Interviewer: What does the starting complex look like? The target is ATP synthase subunit delta from Coprococcus catus: MAELIDKTYGEALFQLSLEEGKVEEYADEVRSIKEAIAENPEFMVLLDHPQITREEKVEVMRNCLDGRASDSVTGFFVTVIQAGRQHFLMGMIDYFLDAVRKYQHIGIADVTSACALSDAQKAAVEKRLLETTGDVSIEINYQVDPEIIGGLVIRIGDKVADNSIRTQINTLTKAILNS

The starting design is a 70-residue minibinder: MIKEEIKKLKKEAAKEILKYLKKGDYDKAAEFIEAYSILVYALTVYPDDEEEMEKYKKKFKELYEKYKNQ

Predicted starting complex, target first:
Amino acid sequence: MAELIDKTYGEALFQLSLEEGKVEEYADEVRSIKEAIAENPEFMVLLDHPQITREEKVEVMRNCLDGRASDSVTGFFVTVIQAGRQHFLMGMIDYFLDAVRKYQHIGIADVTSACALSDAQKAAVEKRLLETTGDVSIEINYQVDPEIIGGLVIRIGDKVADNSIRTQINTLTKAILNS
Amino acid sequence: MIKEEIKKLKKEAAKEILKYLKKGDYDKAAEFIEAYSILVYALTVYPDDEEEMEKYKKKFKELYEKYKNQ
């Protein structure tokens, strides 16, 4: 249990950001906090100092984060100090930011077709994209553009596949799996 | 199935953590993070072991209900 402290707290913070629907906002605040700590390395020395009381460490944390972070993010970091886990603070931050990066790379594909796709065709596209990307979920933005004449244009991140619907799904699947 | 149940329970515990953070009750927030840690442990150490995940789900529920009812 205790040997997973930075994972537990970092993942908890990520879950809190999901519950509030504020992943980007939390991430921006936590990046700002990380940068502030990097510019003021004495901050971590203070938090780890055995002669500074817990109450004093909490006050320093509140003052450093005031005007920089939301009440929820500030309260989370105060909770870390209250639990006596501040030694792991940077590991918690890094874990959280890694979780955000993974989250941000899940589930955006742009699918352009010459004609509107049926519900069955949309389901098949979603299933194949999930299988080939390994994502937990995928958000697909469907567009119709008759000027492509036929087939599908599928964009995932920087990759673009431009083929007919059946052949291009199969070709894209093979290319993603074999890359 | 059990993995998805555990993920759902993590969301429930996160709501309690957030509730107490918003109240400024950081001791209670820490208690619910402790309960949350049981689920994190199960998913990390036993990701494909449904029997162990059931055992940790039970441990979580006992601790969670204790803290919720205090």

Designer: Its first two helices lie against a helical surface of the target. Binder Ile17, Leu21, Tyr26 and Ile33 cover a patch around target Tyr9, Leu16, Gly75 and Phe76, while binder Lys10 and Lys22 form salt bridges with target Glu11 and Glu20. All structures and binding effects here are computed estimates, with no experimental test behind them.

Interviewer: The first round is K11E/L18F/V40M/Y56V. What do those positions touch?

Designer: Binder Leu18 meets target Glu20, and Val40 meets target Lys7 and Thr8; the other two contribute little contact. The variant scores far below the starting design, which stays the parent sequence. No reliable pose emerges, so crowding by the larger side chains at 18 and 40 is only a guess.

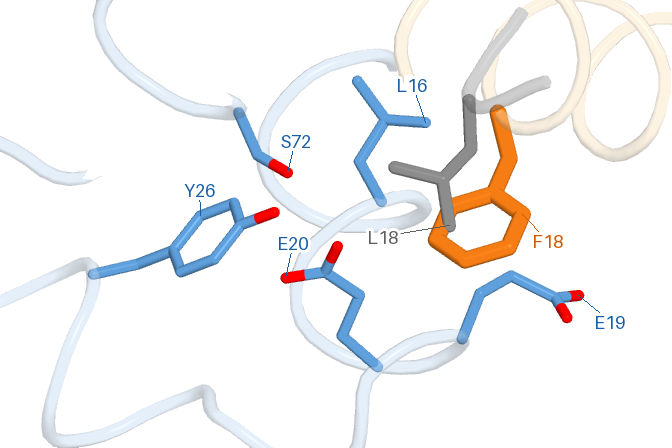
L18F near target Leu16, Glu19 and Glu20, with the old side chain gray, the new one orange and target residues blue. These views use one predicted model apiece and draw its polar contacts as dashes; a bond that most other predictions lack is treated as absent in the text.

Interviewer: What about K11E/A14L/T44L?

Designer: Binder Ala14 rests against target Gln15, which Lys11 grazes, while Thr44 touches target Leu4 and hydrogen-bonds to target Lys7. These edits are predicted to weaken binding greatly. Leu14 still reaches Gln15, but positions 11 and 44 lose contact. Despite some new packing, the binder also loses its salt bridge to target Glu11 and Ile17's contact with target Leu16. The larger residue at 14 may displace the first helix.

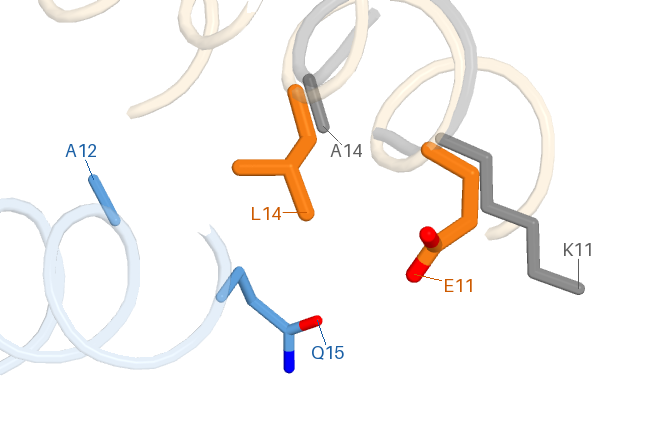
A14L and K11E near target Ala12 and Gln15, with the old binder laid onto the new pose.

Interviewer: And E31L/S37A/K61E?

Designer: Only binder Ser37 touches the target, at Thr8. The variant scores below the parent sequence. Ala37 keeps that contact and binder Ile33 gains one with target Phe76, so the contacts don't explain the drop.

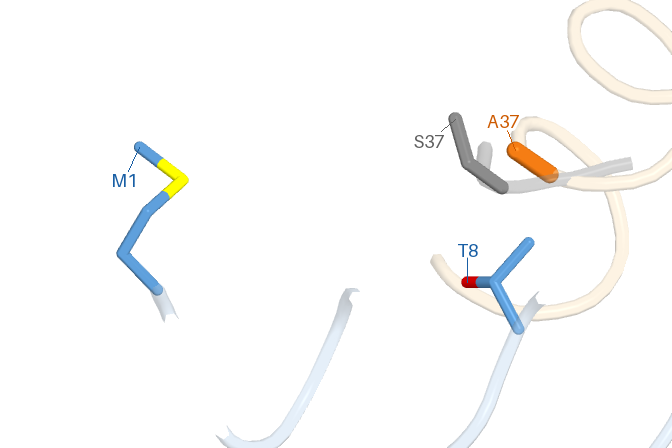
S37A beside target Met1 and Thr8.

Interviewer: How does K11W/I33L/Y36N/V40D fare?

Designer: Binder Ile33 contacts target Tyr9, Tyr36 covers target Glu11 and Ala12 with a hydrogen bond to the former, and Val40 meets target Lys7 and Thr8. The set is predicted to destabilize the complex severely, leaving no dependable pose. Small polar residues at 36 and 40 may remove useful packing.

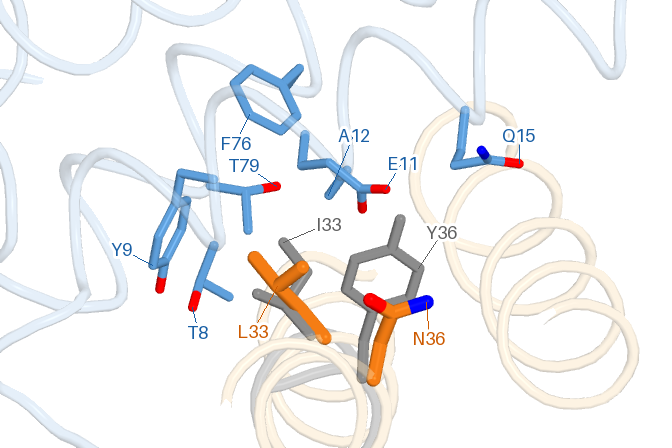
I33L and Y36N laid onto the earlier pose, near target Tyr9, Glu11 and Ala12.

Interviewer: What happens with I17G/S37D/Y41M?

Designer: The old residues touch target Leu16, Thr8 and Leu4, respectively. This scores far below the parent sequence, and its placement is uncertain. Glycine removes a hydrophobic side chain and tends to loosen helices, which could contribute.

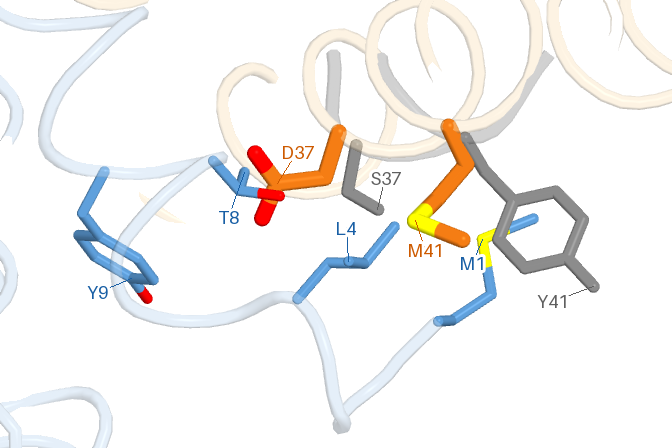
Y41M and S37D laid onto the earlier pose, near target Leu4, Thr8 and Tyr9.

Interviewer: And L18F/D27S/Y41W/T44S?

Designer: Binder Leu18 meets target Glu20, Asp27 brushes target Gln82, and Tyr41 and Thr44 share target Leu4. Predicted binding weakens sharply, with no settled pose. Phe18 appears in a second poor variant, though again in company.

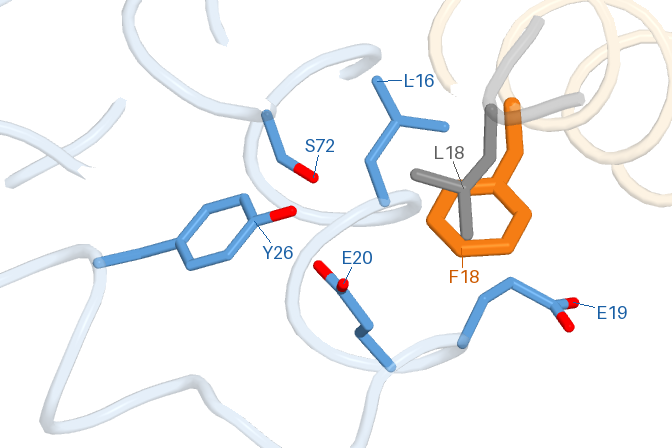
L18F near target Leu16, Glu20 and Ser72.

Interviewer: What about L21M/Y26F/Y36E/I38F?

Designer: Binder Leu21 lies over target Gly75 and Phe76, Tyr26 over target Gly75, Val78 and Thr79, and Tyr36 against target Glu11; Ile38 has no steady partner. The result falls far below the parent sequence. There is no trustworthy pose, but Glu36 could be repelled by target Glu11.

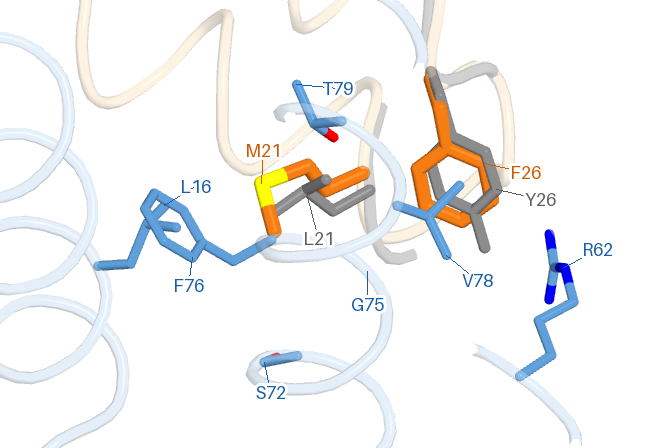
Y26F and L21M near target Gly75, Phe76, Val78 and Thr79.

Interviewer: How about L21I/K22R/A29K?

Designer: Alongside Leu21, this changes binder Lys22, paired with target Glu20, and Ala29, which skims target Thr79. It is predicted to destabilize the complex greatly, and no clear arrangement emerges. A long, charged lysine may not fit where alanine sits.

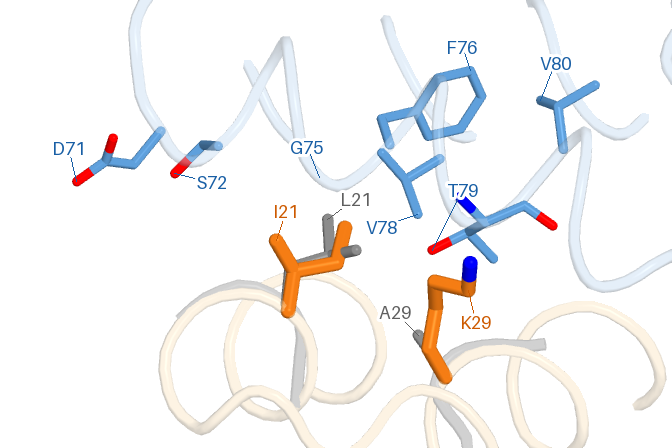
L21I and A29K laid onto the earlier pose, near target Gly75, Phe76 and Thr79.

Interviewer: And L18M/L21Y/K22R/I38M?

Designer: The first three positions hold the end of the first helix against target Glu20, Gly75 and Phe76. The variant scores far below the parent sequence and cannot be placed reliably. Tyrosine may be too bulky so near the target's backbone at Gly75.

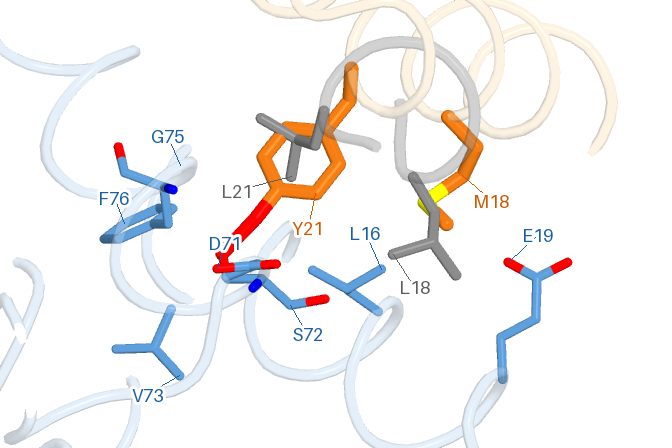
L21Y and L18M near target Leu16, Glu19, Gly75 and Phe76.

Interviewer: What does K10N/L21F/I38M do?

Designer: Binder Lys10 supplies the salt bridge to target Glu11, and Leu21 covers target Gly75 and Phe76. Binding is predicted to be much weaker, with the pose unresolved. Either the lost charge or another ring at 21 could be responsible.

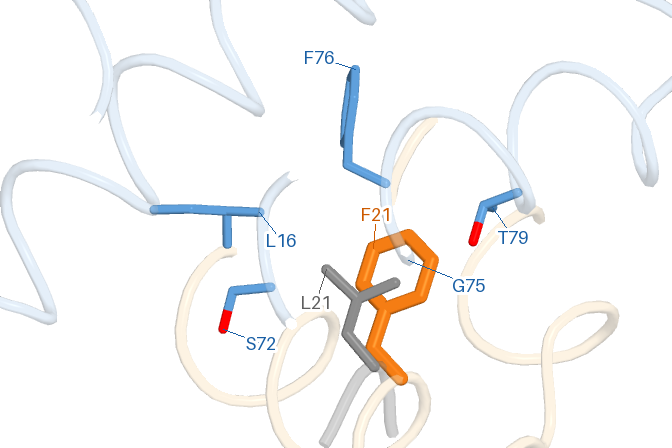
L21F laid onto the earlier pose, near target Leu16, Gly75 and Phe76.

Interviewer: And A14V/I38T/K59S?

Designer: Only binder Ala14 has a steady partner, target Gln15. This scores far below the parent sequence, without a convincing pose. Valine is bulkier than alanine and less suited to a helix, although the other edits might disturb the binder's own fold.

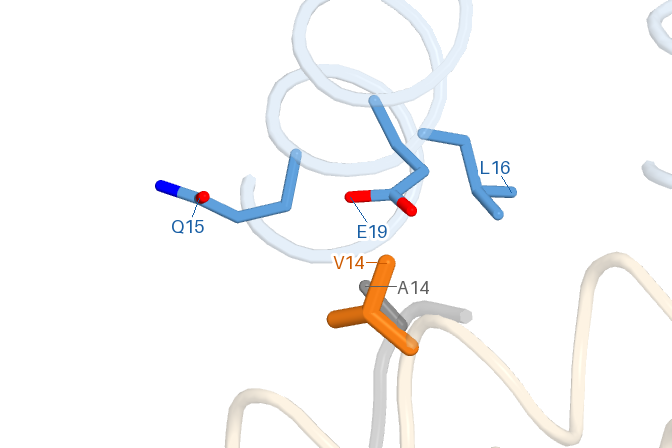
A14V near target Gln15, Leu16 and Glu19.

Interviewer: What about A14V/I17R/L21G?

Designer: The old residues form a strip along the first helix, facing target Gln15, Leu16, Gly75 and Phe76. Replacing them is predicted to destabilize the complex severely. The pose is uncertain, but adding charge at 17 and removing the side chain at 21 probably spoils a hydrophobic match.

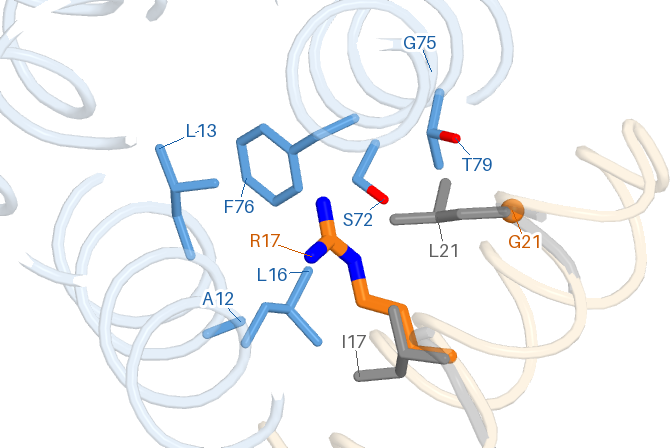
L21G and I17R laid onto the earlier pose, near target Leu16, Gly75 and Phe76.

Interviewer: How does L18Y/L21I/Y26L/V40A compare?

Designer: These positions span the interface, touching target Glu20, Phe76, Val78 and Thr8, among others. The variant lands far below the parent sequence, with no reliable placement. Gaining a ring at 18, losing one at 26 or shrinking 40 could each matter.

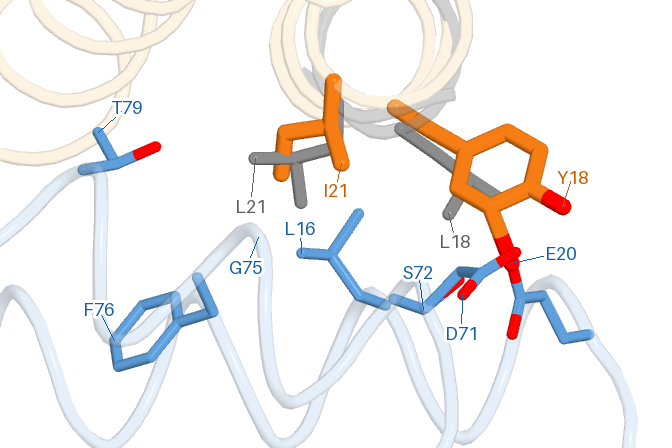
L18Y and L21I near target Leu16, Glu20, Gly75 and Phe76.

Interviewer: And I6L/A30D/Y36F/T44D?

Designer: Binder Ile6 has no steady contact, and Ala30 just reaches target Thr79 and Ala83. Tyr36 and Thr44 hydrogen-bond to target Glu11 and Lys7, respectively. The set is predicted to strengthen binding and becomes the parent sequence.

Leu6 stays off the interface. Asp30 hydrogen-bonds to target Tyr9 and rests against Thr79, while Asp44 forms a salt bridge with target Lys7. Phe36 gives up the hydrogen bond but covers target Glu11, Ala12 and now Gln15, and binder Tyr26 gains target Gln82. The aspartates plausibly help by meeting a hydroxyl and a positive charge, though no edit is isolated.

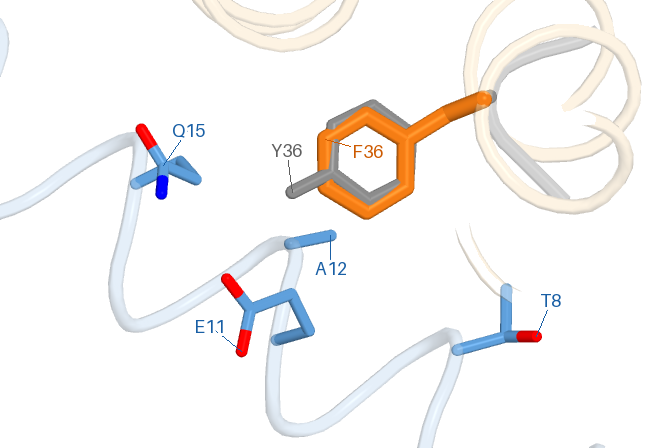
Y36F near target Thr8, Glu11, Ala12 and Gln15.

Interviewer: What happens with K7E/L21I/F36M?

Designer: Binder Lys7 has no steady partner, Leu21 covers target Gly75 and Phe76, and Phe36 covers target Glu11, Ala12 and Gln15. The variant scores above the parent sequence, so all three edits carry forward.

Ile21 and Met36 keep the same partners. Binder Glu7 sits near the like charge of target Glu11, and Asp30 loses its contact with target Thr79, so the contacts don't explain the gain. A subtler improvement in fit is possible. Evidently the earlier variants containing Ile21 do not rule that residue out.

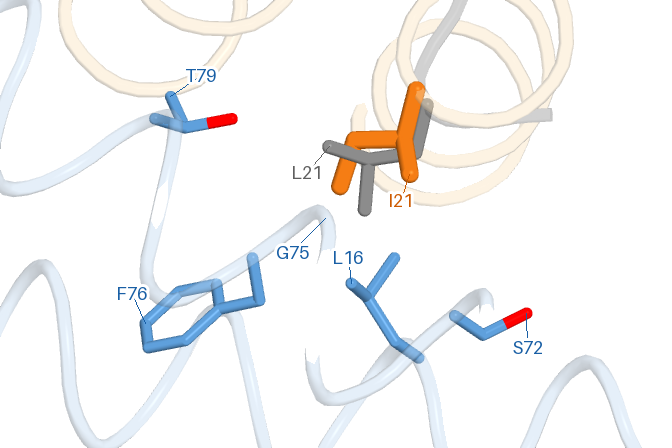
L21I near target Leu16, Gly75 and Phe76.

Interviewer: How about K10L/A14L/L18I/I21L?

Designer: Binder Lys10 pairs with target Glu11, Ala14 meets target Gln15, Leu18 lies against target Glu19 and Glu20, and Ile21 covers target Gly75 and Phe76. The edits are predicted to weaken binding greatly, and no dependable pose remains. Leucine at 21 serves in earlier parent sequences, so the lost charge at 10 and added bulk at 14 are likelier causes.

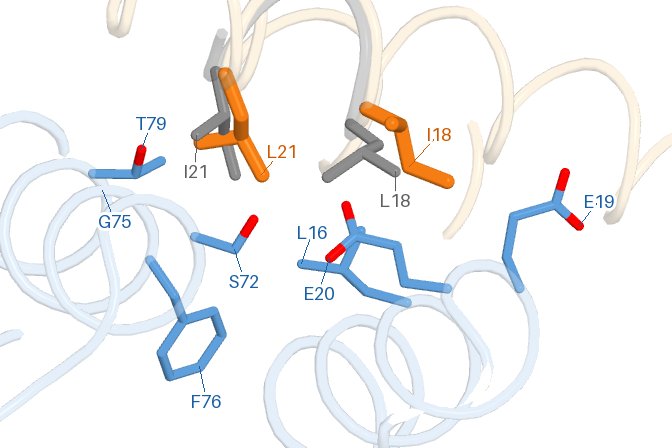
I21L and L18I near target Glu19, Glu20, Gly75 and Phe76.

Interviewer: And K22G/Y26F/Y41A?

Designer: Binder Lys22 bridges to target Glu20, Tyr26 by now hydrogen-bonds to target Arg62, and Tyr41 touches target Leu4. This scores about level with the parent sequence, which is retained. The bridge and hydrogen bond vanish, and Ala41 hardly reaches Leu4. However, Phe26 keeps the ring's packing, and binder Lys10 and Leu18 gain target Gln15 and Leu16, respectively. The lost interactions seem either minor or compensated.

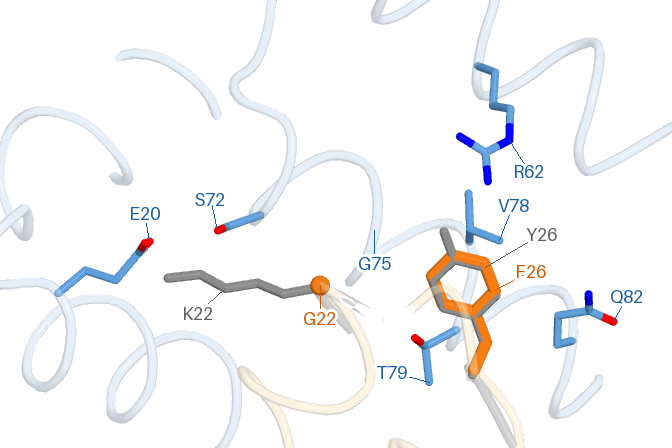
Y26F and K22G near target Glu20, Arg62, Val78 and Thr79.

Interviewer: What about D30A/I33G/M36Y?

Designer: Binder Asp30 hydrogen-bonds to target Tyr9, Ile33 lies on target Tyr9 and Ala12, and Met36 spans target Glu11, Ala12 and Gln15. The combination is predicted to destabilize the complex greatly and is not kept. Ala30 touches target Ala83 instead, Gly33 has no steady contact, and Tyr36 regains its hydrogen bond to Glu11 but loses Gln15. Losing both contacts with Tyr9 is a plausible cause.

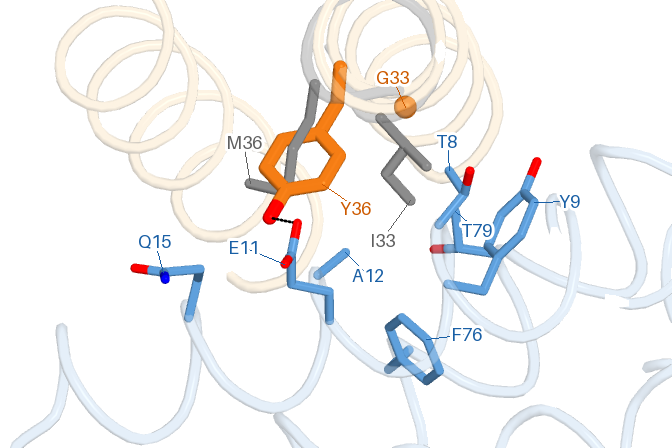
M36Y and I33G near target Tyr9, Glu11, Ala12 and Gln15.

Interviewer: Which design comes out best overall?

Designer: The one carrying I6L/K7E/L21I/A30D/Y36M/T44D. It scores far above the start, and its interface is predicted with confidence. Its sequence is: MIKEELEKLKKEAAKEILKYIKKGDYDKADEFIEAMSILVYALDVYPDDEEEMEKYKKKFKELYEKYKNQ

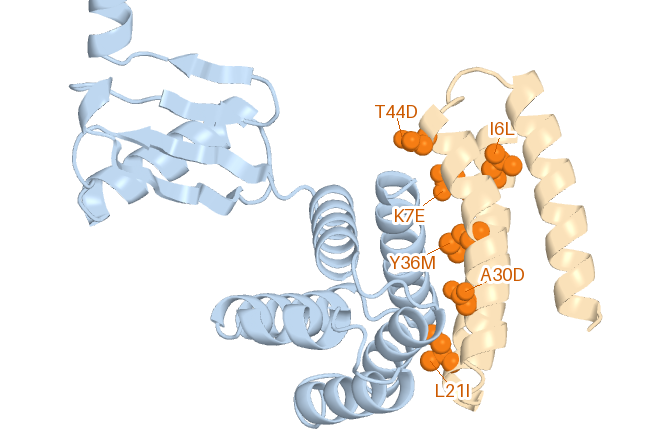
The final complex, with the target pale blue, the binder pale orange and side chains that differ from the start as orange spheres.

Interviewer: So what does this target want from a binder?

Designer: The predictions favor a hydrophobic face across two binder helices: small Ala14 against target Gln15, aliphatic Ile17 and Ile21 against target Leu16, Gly75 and Phe76, and Ile33 against target Tyr9 and Ala12. They also favor an aromatic ring at 26 and methionine or phenylalanine at 36. Around that face, binder Lys10, Asp30 and Asp44 complement target Glu11, Tyr9 and Lys7, while binder Lys22, Tyr41 and the Tyr26 hydroxyl look replaceable.

The predictions disfavor extra bulk at 14, rings at 18 or 21, glycine at 17, 21 or 33, and asparagine or glutamate at 36. Because every round combines edits, each of these preferences remains an inference.